Designing a minibinder against ribosomal protein bL27

A phenylalanine on a strand of the target, large ribosomal subunit protein bL27, offers its ring to a binder amid lysines, arginines and a histidine. The starting design, a 93-residue minibinder, meets this surface with five strands.

Target sequence: MAHKKAGGSSRNGRDSEGRRLGVKKFGGEIVVSGNIILRQRGTKYHPGANVGLGKDHTIFATTPGNVKFHKGFRGRMFVSVVAEA

Starting binder: DVEEIKEIADILRDIMLSLGWELIEEELYKDSDGDYIFYIVFKKDGKIIQISIINDEPGVYNLVIVLYKVEDEDDDDDELIGSVSATIIIEEQ

Predicted structure:
Amino acid sequence: MAHKKAGGSSRNGRDSEGRRLGVKKFGGEIVVSGNIILRQRGTKYHPGANVGLGKDHTIFATTPGNVKFHKGFRGRMFVSVVAEA
Amino acid sequence: DVEEIKEIADILRDIMLSLGWELIEEELYKDSDGDYIFYIVFKKDGKIIQISIINDEPGVYNLVIVLYKVEDEDDDDDELIGSVSATIIIEEQ
Repeated sequence: MAHKKAGGSSRNGRDSEGRRLGVKKFGGEIVVSGNIILRQRGTKYHPGANVGLGKDHTIFATTPGNVKFHKGFRGRMFVSVVAEA
Repeated sequence: DVEEIKEIADILRDIMLSLGWELIEEELYKDSDGDYIFYIVFKKDGKIIQISIINDEPGVYNLVIVLYKVEDEDDDDDELIGSVSATIIIEEQ
């Protein structure tokens, strides 16, 4: 099941707040093409820009850049890679 | 900052409406890292375009645009048509 960590307030004393299965270390991380950003059983996270979605629902980078998690249409959580410039 | 996000959003909204797109959703929110994120969603002719404005550094705005088809709402592999991102830098003074 999903427990994602948006930026929404988890720390050592409050880590896992909101019971999301998100991984904080995906946001802001630098990746290169082919890097796996996350693995999931369903499409809890949707592909945004510069990522691919595998048949097993793995989201992977298709370009170098920084990983960004962002909410969008119908409350879906998207994962994109944005270039530094 | 939020004011610059709103100005960018206003420009995008005016352009997309003038091109015949229908506004169906928009939201400004603050993510867990404290960064403001805005997204706006338009629909036209069975297509949806989502534009996100991400401001994670002062003066730096990343635009993420996602275009997908609505024909197969339950088939995520067939929904994405394409995506693009761009960075806008607004220097003060």

Every structure and outcome here reflects a computed view of the interface, not a laboratory measurement. Each variant applies its swaps to the current lead, the best binder so far, and they are kept only if it ranks higher.

The first variant pairs D33Y, at a loop position with no stable contact, with N62Q, where the asparagine rests against target Val82. It ranks higher and becomes the current lead. Binder Gln62 keeps that contact and hydrogen-bonds to the backbone of target Ala83, while the tyrosine grazes target Gly27. Glutamine's longer reach may help, though neither swap is tested alone.

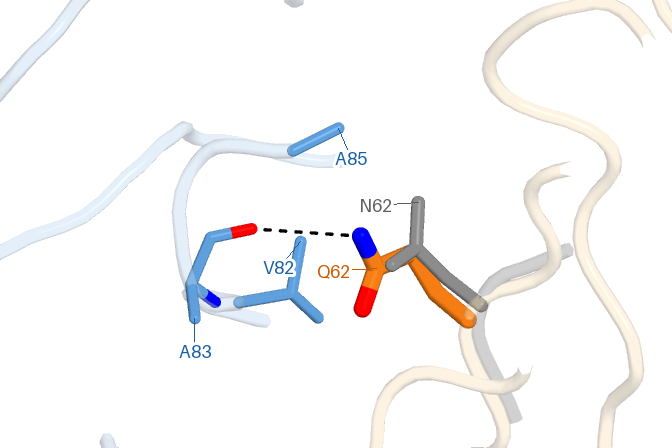
N62Q, with the old side chain gray, the new one orange, and target Val82, Ala83 and Ala85 blue. Each close-up shows one of several predicted models, with close polar atoms joined by dashes; the discussion ignores those that don't recur across predictions.

I24G removes a side chain lying against target Phe73, and E57D shortens one that brushes target Ala85. Predicted affinity falls. Neither new residue holds a contact, and uncovering the phenylalanine ring is a plausible cost.

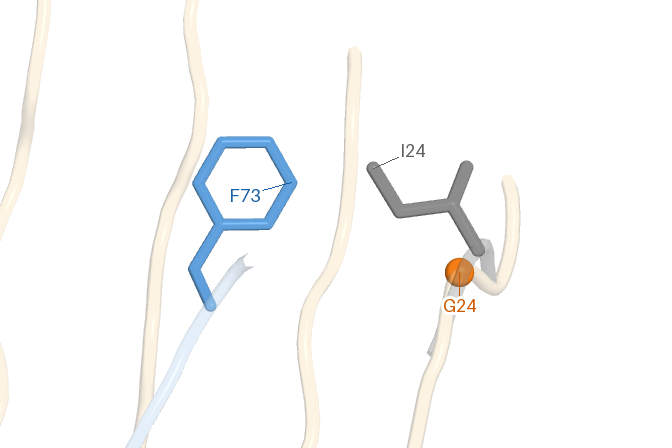
I24G beside target Phe73.

Y39K replaces a second-strand tyrosine that lies along target Lys71 and Gly72, bonding to the latter's backbone, while V64Y replaces a valine touching target His70 and Ser80. Predicted binding is far weaker, and no reliable pose emerges. Lost aromatic packing, crowding by the new tyrosine, or both could be responsible.

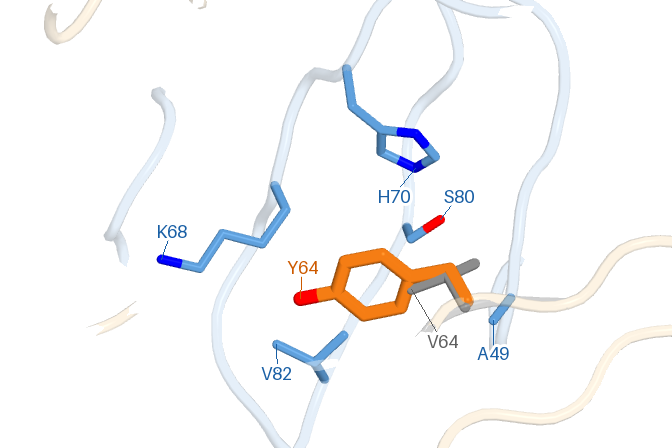
V64Y laid onto the earlier pose, near target His70, Ser80 and Val82.

Y39T changes the same tyrosine, alongside E27D, which shortens a glutamate salt-bridged to target Lys71. This variant ranks far lower, and its placement is uncertain. The shared loss of binder Tyr39 suggests that its ring matters.

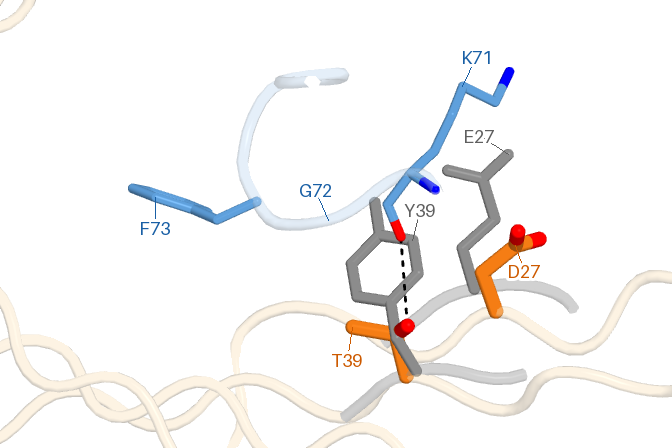
Y39T and E27D with target Lys71, Gly72 and Phe73.

E57S, V66S, Y68R and S83E come together. Binder Val66 and Ser83 meet the target loop at Gly48 and Ala49, while binder Glu57 and Tyr68 skim target Ala85 and Phe78, respectively. Predicted affinity falls sharply. The new residues make glancing contacts at most, and hydrogen bonds to target Gly48, Asn50 and Ala83 disappear, suggesting a looser fit at the loop and beyond.

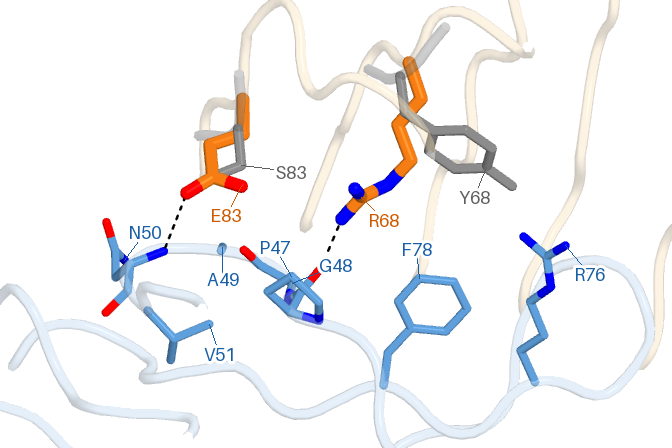
S83E and Y68R with target Pro47, Gly48, Ala49 and Phe78.

The next variant combines Y29A, E57F, D76A and L80H. Binder Tyr29 lies against target Lys71 and bonds to its backbone, the leucine touches target Pro47, and the acidic residues make only faint contacts. It is expected to be a much weaker binder. The histidine still meets target Pro47, but the other positions disengage, with the tyrosine probably the largest loss.

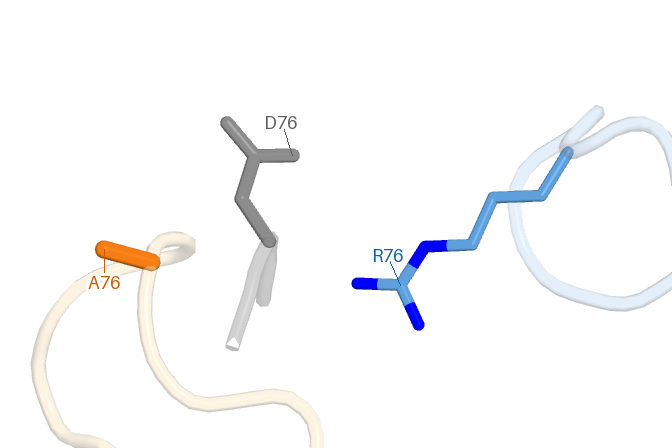
D76A beside target Arg76.

Y29T revisits that first-strand tyrosine, together with V60I, where the valine grazes target Ala85. The variant ranks lower. Threonine scarcely reaches target Lys71, and the binder shifts, gaining backbone bonds to target Phe69 while losing bonds to target Arg74 and Ala83. A short side chain seems a poor substitute for the ring.

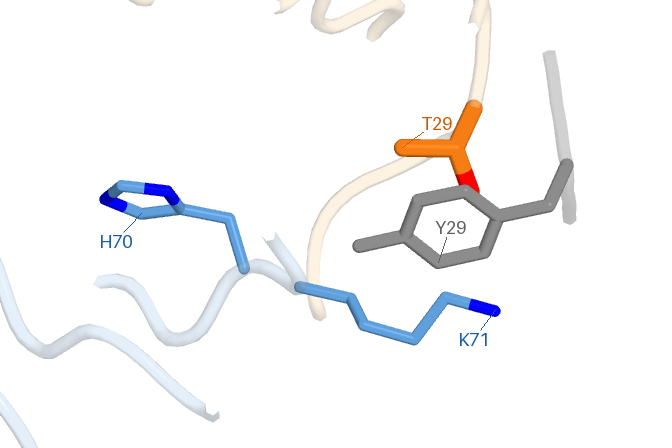
Y29T with target His70 and Lys71.

Q50E, S52H, N55K and E57K all fall on the binder's third strand. Its Gln50 touches target Gly72 and Phe78 and bonds to the backbone of target Phe73. The serine and glutamate brush target His70 and Ala85, respectively, and the asparagine has no steady partner. Predicted binding is stronger, making this the current lead.

In a shifted pose, binder His52 hydrogen-bonds to target His70 and nestles against it and Phe78. Binder Glu50 keeps the backbone bond, Lys57 lies along target Ala83 and Glu84, and Lys55 makes only light contact. The histidine may fill space that serine left empty, although the swaps share the credit. Binder Tyr39 loses its hydrogen bond but now meets target Phe73, so that bond appears dispensable.

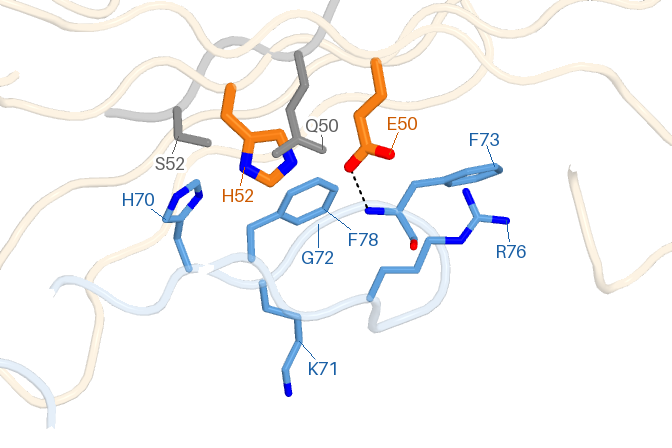
Q50E and S52H with target His70, Phe73, Arg76 and Phe78.

D31E lengthens an aspartate that just reaches target Lys68, and Y33N replaces the tyrosine now resting on target Gly27. Predicted affinity rises, and both swaps join the current lead. Binder Glu31 takes over a salt bridge to target Lys68 from binder Asp35, plausibly through its extra reach, while the asparagine makes only slight contacts. Elsewhere, binder Glu50 pairs with target Arg76, and binder Tyr68 bonds to target His46.

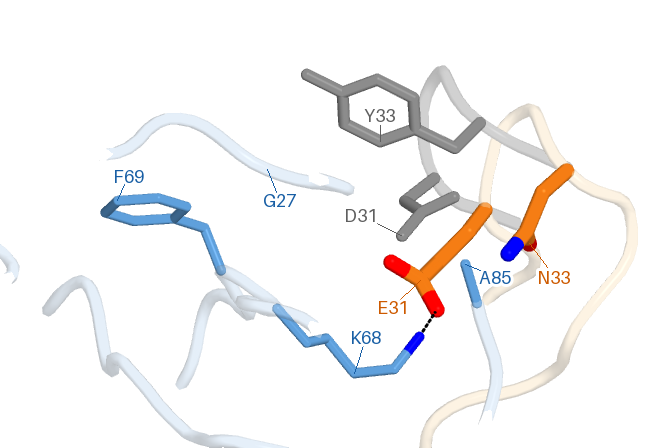
Y33N and D31E with target Gly27, Lys68 and Ala85.

H52W, I54Q, K55Y and D56W alter the third strand again. The histidine meets target His70 and Phe78, the isoleucine covers target Lys68, His70 and Val82, the lysine touches lightly, and the aspartate pairs backbone to backbone with target Ala83 and Glu84. The variant is predicted to bind far worse. It finds no dependable pose, perhaps because such large rings cannot fit along a closely fitted strand.

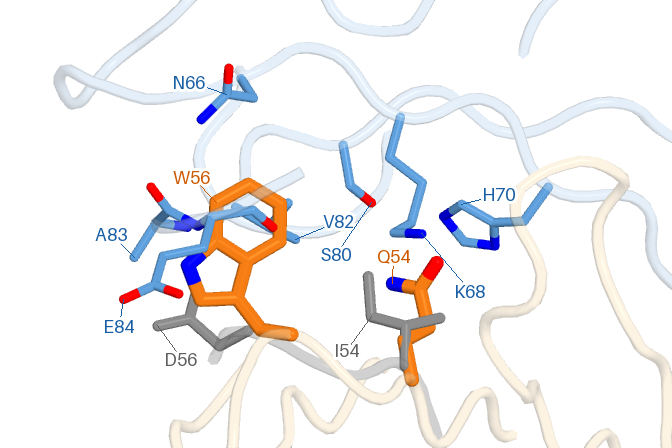
D56W and I54Q laid onto the earlier pose, with target His70, Val82, Ala83 and Glu84.

Another variant carries E50R, K55E, Y68Q and D75N. The glutamate and tyrosine both engage target Arg76, the lysine skims target Lys68 and Val82, and the aspartate's backbone bonds to target Arg74. It ranks far lower, with no trustworthy placement. Putting arginine where an acid paired with target Arg76 may turn attraction into repulsion.

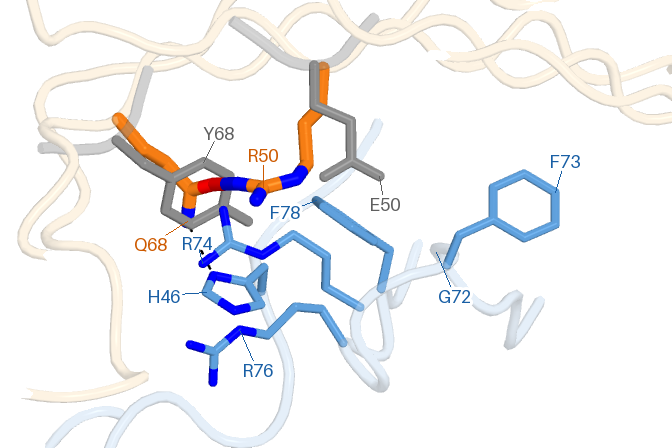
E50R and Y68Q with target His46, Phe73, Arg76 and Phe78.

D35W and V41F enlarge second-strand residues, the first grazing target Lys68 and the second resting on target Phe73. Predicted affinity falls steeply. The tryptophan spreads over target Lys68, His70 and Val82, and the new phenylalanine keeps the valine's partner. However, binder Glu31 loses its salt bridge, His52 its hydrogen bond and Ile24 its packing, so the added bulk seems to displace better interactions.

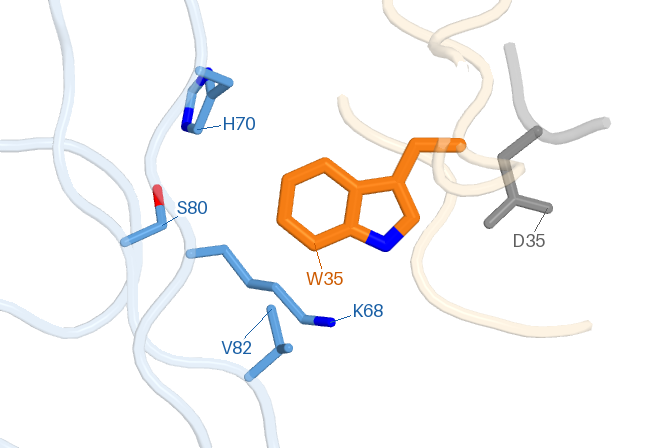
D35W with the old binder laid onto the new pose, near target Lys68, His70 and Val82.

Y29E, E31Y, E50Y and P58K replace residues that respectively hold target Lys71, pair with target Lys68, pair with target Arg76 and brush target Glu84. Predicted binding is much weaker. No pose is reliable enough to interpret, but removing acids opposite basic residues, along with the tyrosine's packing, is a likely cause.

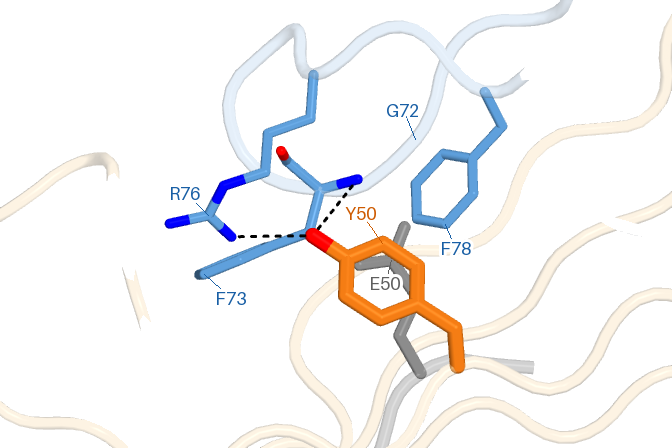
E50Y with target Phe73, Arg76 and Phe78.

I37L and I54Y change isoleucines that both sit against target His70, the second also touching target Lys68 and Val82. This pair ranks far lower. Leucine preserves its contact, but tyrosine retains only target Lys68, and binder Asp56 lets go of target Ala83. The ring may be too large to let the strand lie close.

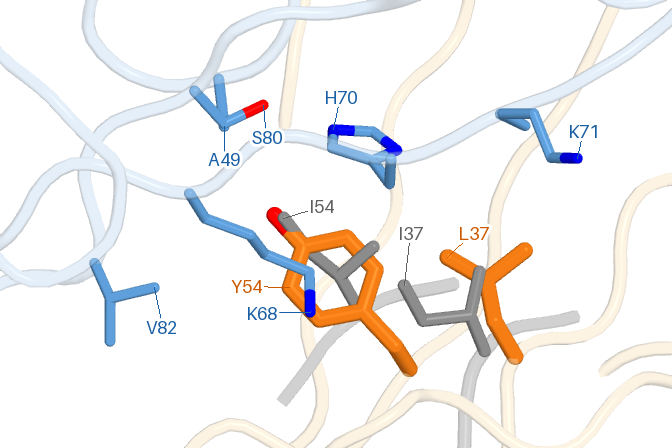
I54Y and I37L with target Lys68, His70 and Val82.

V64K and V66R replace fourth-strand valines, one against target Gly48 and Ala49, the other against target Phe78. The result is expected to be a far weaker binder, and its pose is unresolved. Long, charged side chains probably suit this compact, nonpolar patch poorly.

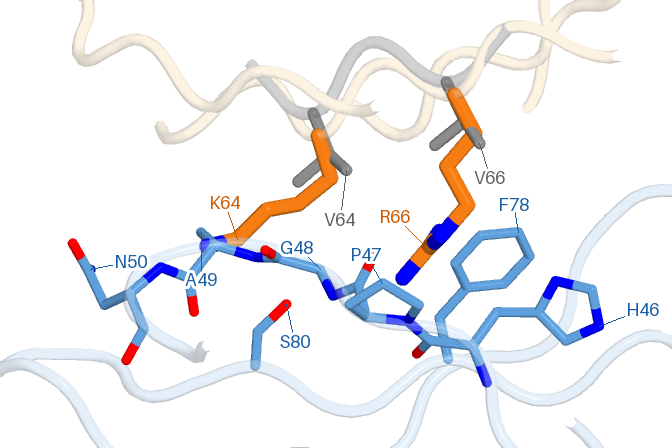
V66R and V64K laid onto the earlier pose, with target Gly48, Ala49 and Phe78.

I54Q returns, at the position covering target Lys68, His70 and Val82, now with D75E, in the loop bonded to target Arg74. Predicted affinity falls a long way. Glutamine touches target Ala49 and bonds to target Ser80, and glutamate forms a salt bridge with target Arg74, yet binder His52 parts from target His70. The new polar links apparently cannot replace the packing around the isoleucine.

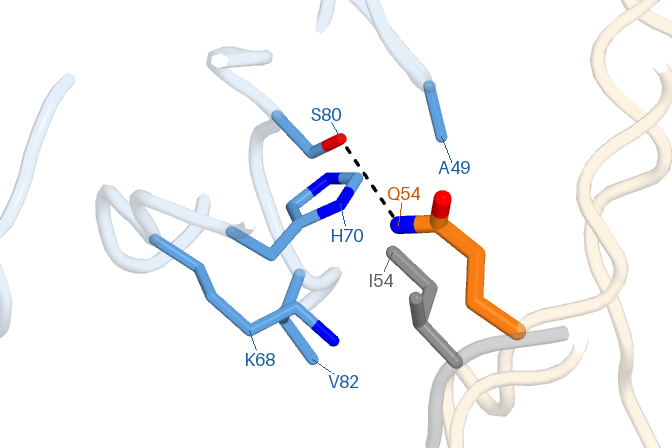
I54Q with target Ala49, His70 and Ser80.

Y29E, Y39L, Q62T and D75Q replace the tyrosines lining target Lys71 through Phe73, a glutamine on target Ala49 and the aspartate bonded to target Arg74. The variant is predicted to bind much worse. Binder Glu29 and Gln75 keep only faint contacts, leucine reaches just target Gly72, and threonine meets target Val82. Binder Asp56 also loses its backbone pairing, so removing the rings may unsettle the wider interface.

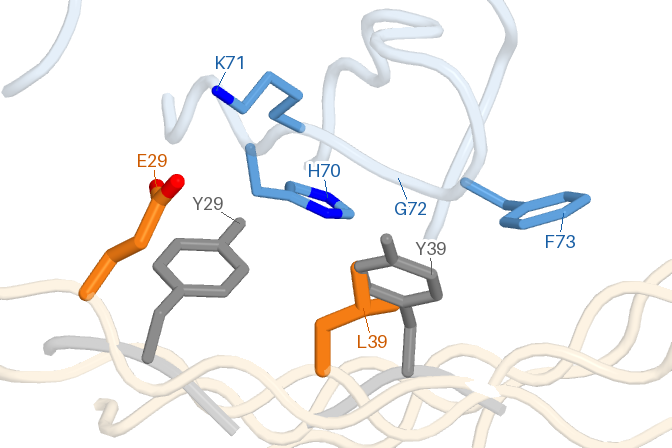
Y39L and Y29E with target Lys71, Gly72 and Phe73.

The best design overall is the lead established by D31E and Y33N. Relative to the start, it carries D31E, D33N, Q50E, S52H, N55K, E57K and N62Q, and it ranks far higher, with a confidently predicted interface.

Final binder: DVEEIKEIADILRDIMLSLGWELIEEELYKESNGDYIFYIVFKKDGKIIEIHIIKDKPGVYQLVIVLYKVEDEDDDDDELIGSVSATIIIEEQ

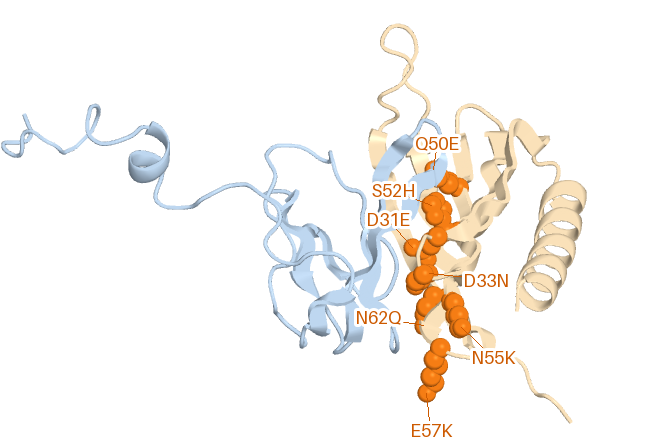
The final complex, with the target pale blue, the binder pale orange and side chains that differ from the start as orange spheres.

The predictions favor a binder with a snug hydrophobic center: Ile37 and Ile54 against target His70, Ile24 and Val41 against target Phe73, and small nonpolar residues at binder positions 64 and 66 facing target Gly48, Ala49 and Phe78. They also favor tyrosines at binder positions 29 and 39, lining target Lys71 through Phe73.

Around that center, the preferred design has histidine at position 52 bonding to target His70, glutamates at 31 and 50 opposite target Lys68 and Arg76, and backbone pairing from position 56 to target Ala83 and Glu84. Because the swaps come in groups, these individual roles remain inferences. The predictions argue against trimming the tyrosines, putting polar or charged residues in the hydrophobic center, and adding large rings whose new contacts displace existing ones.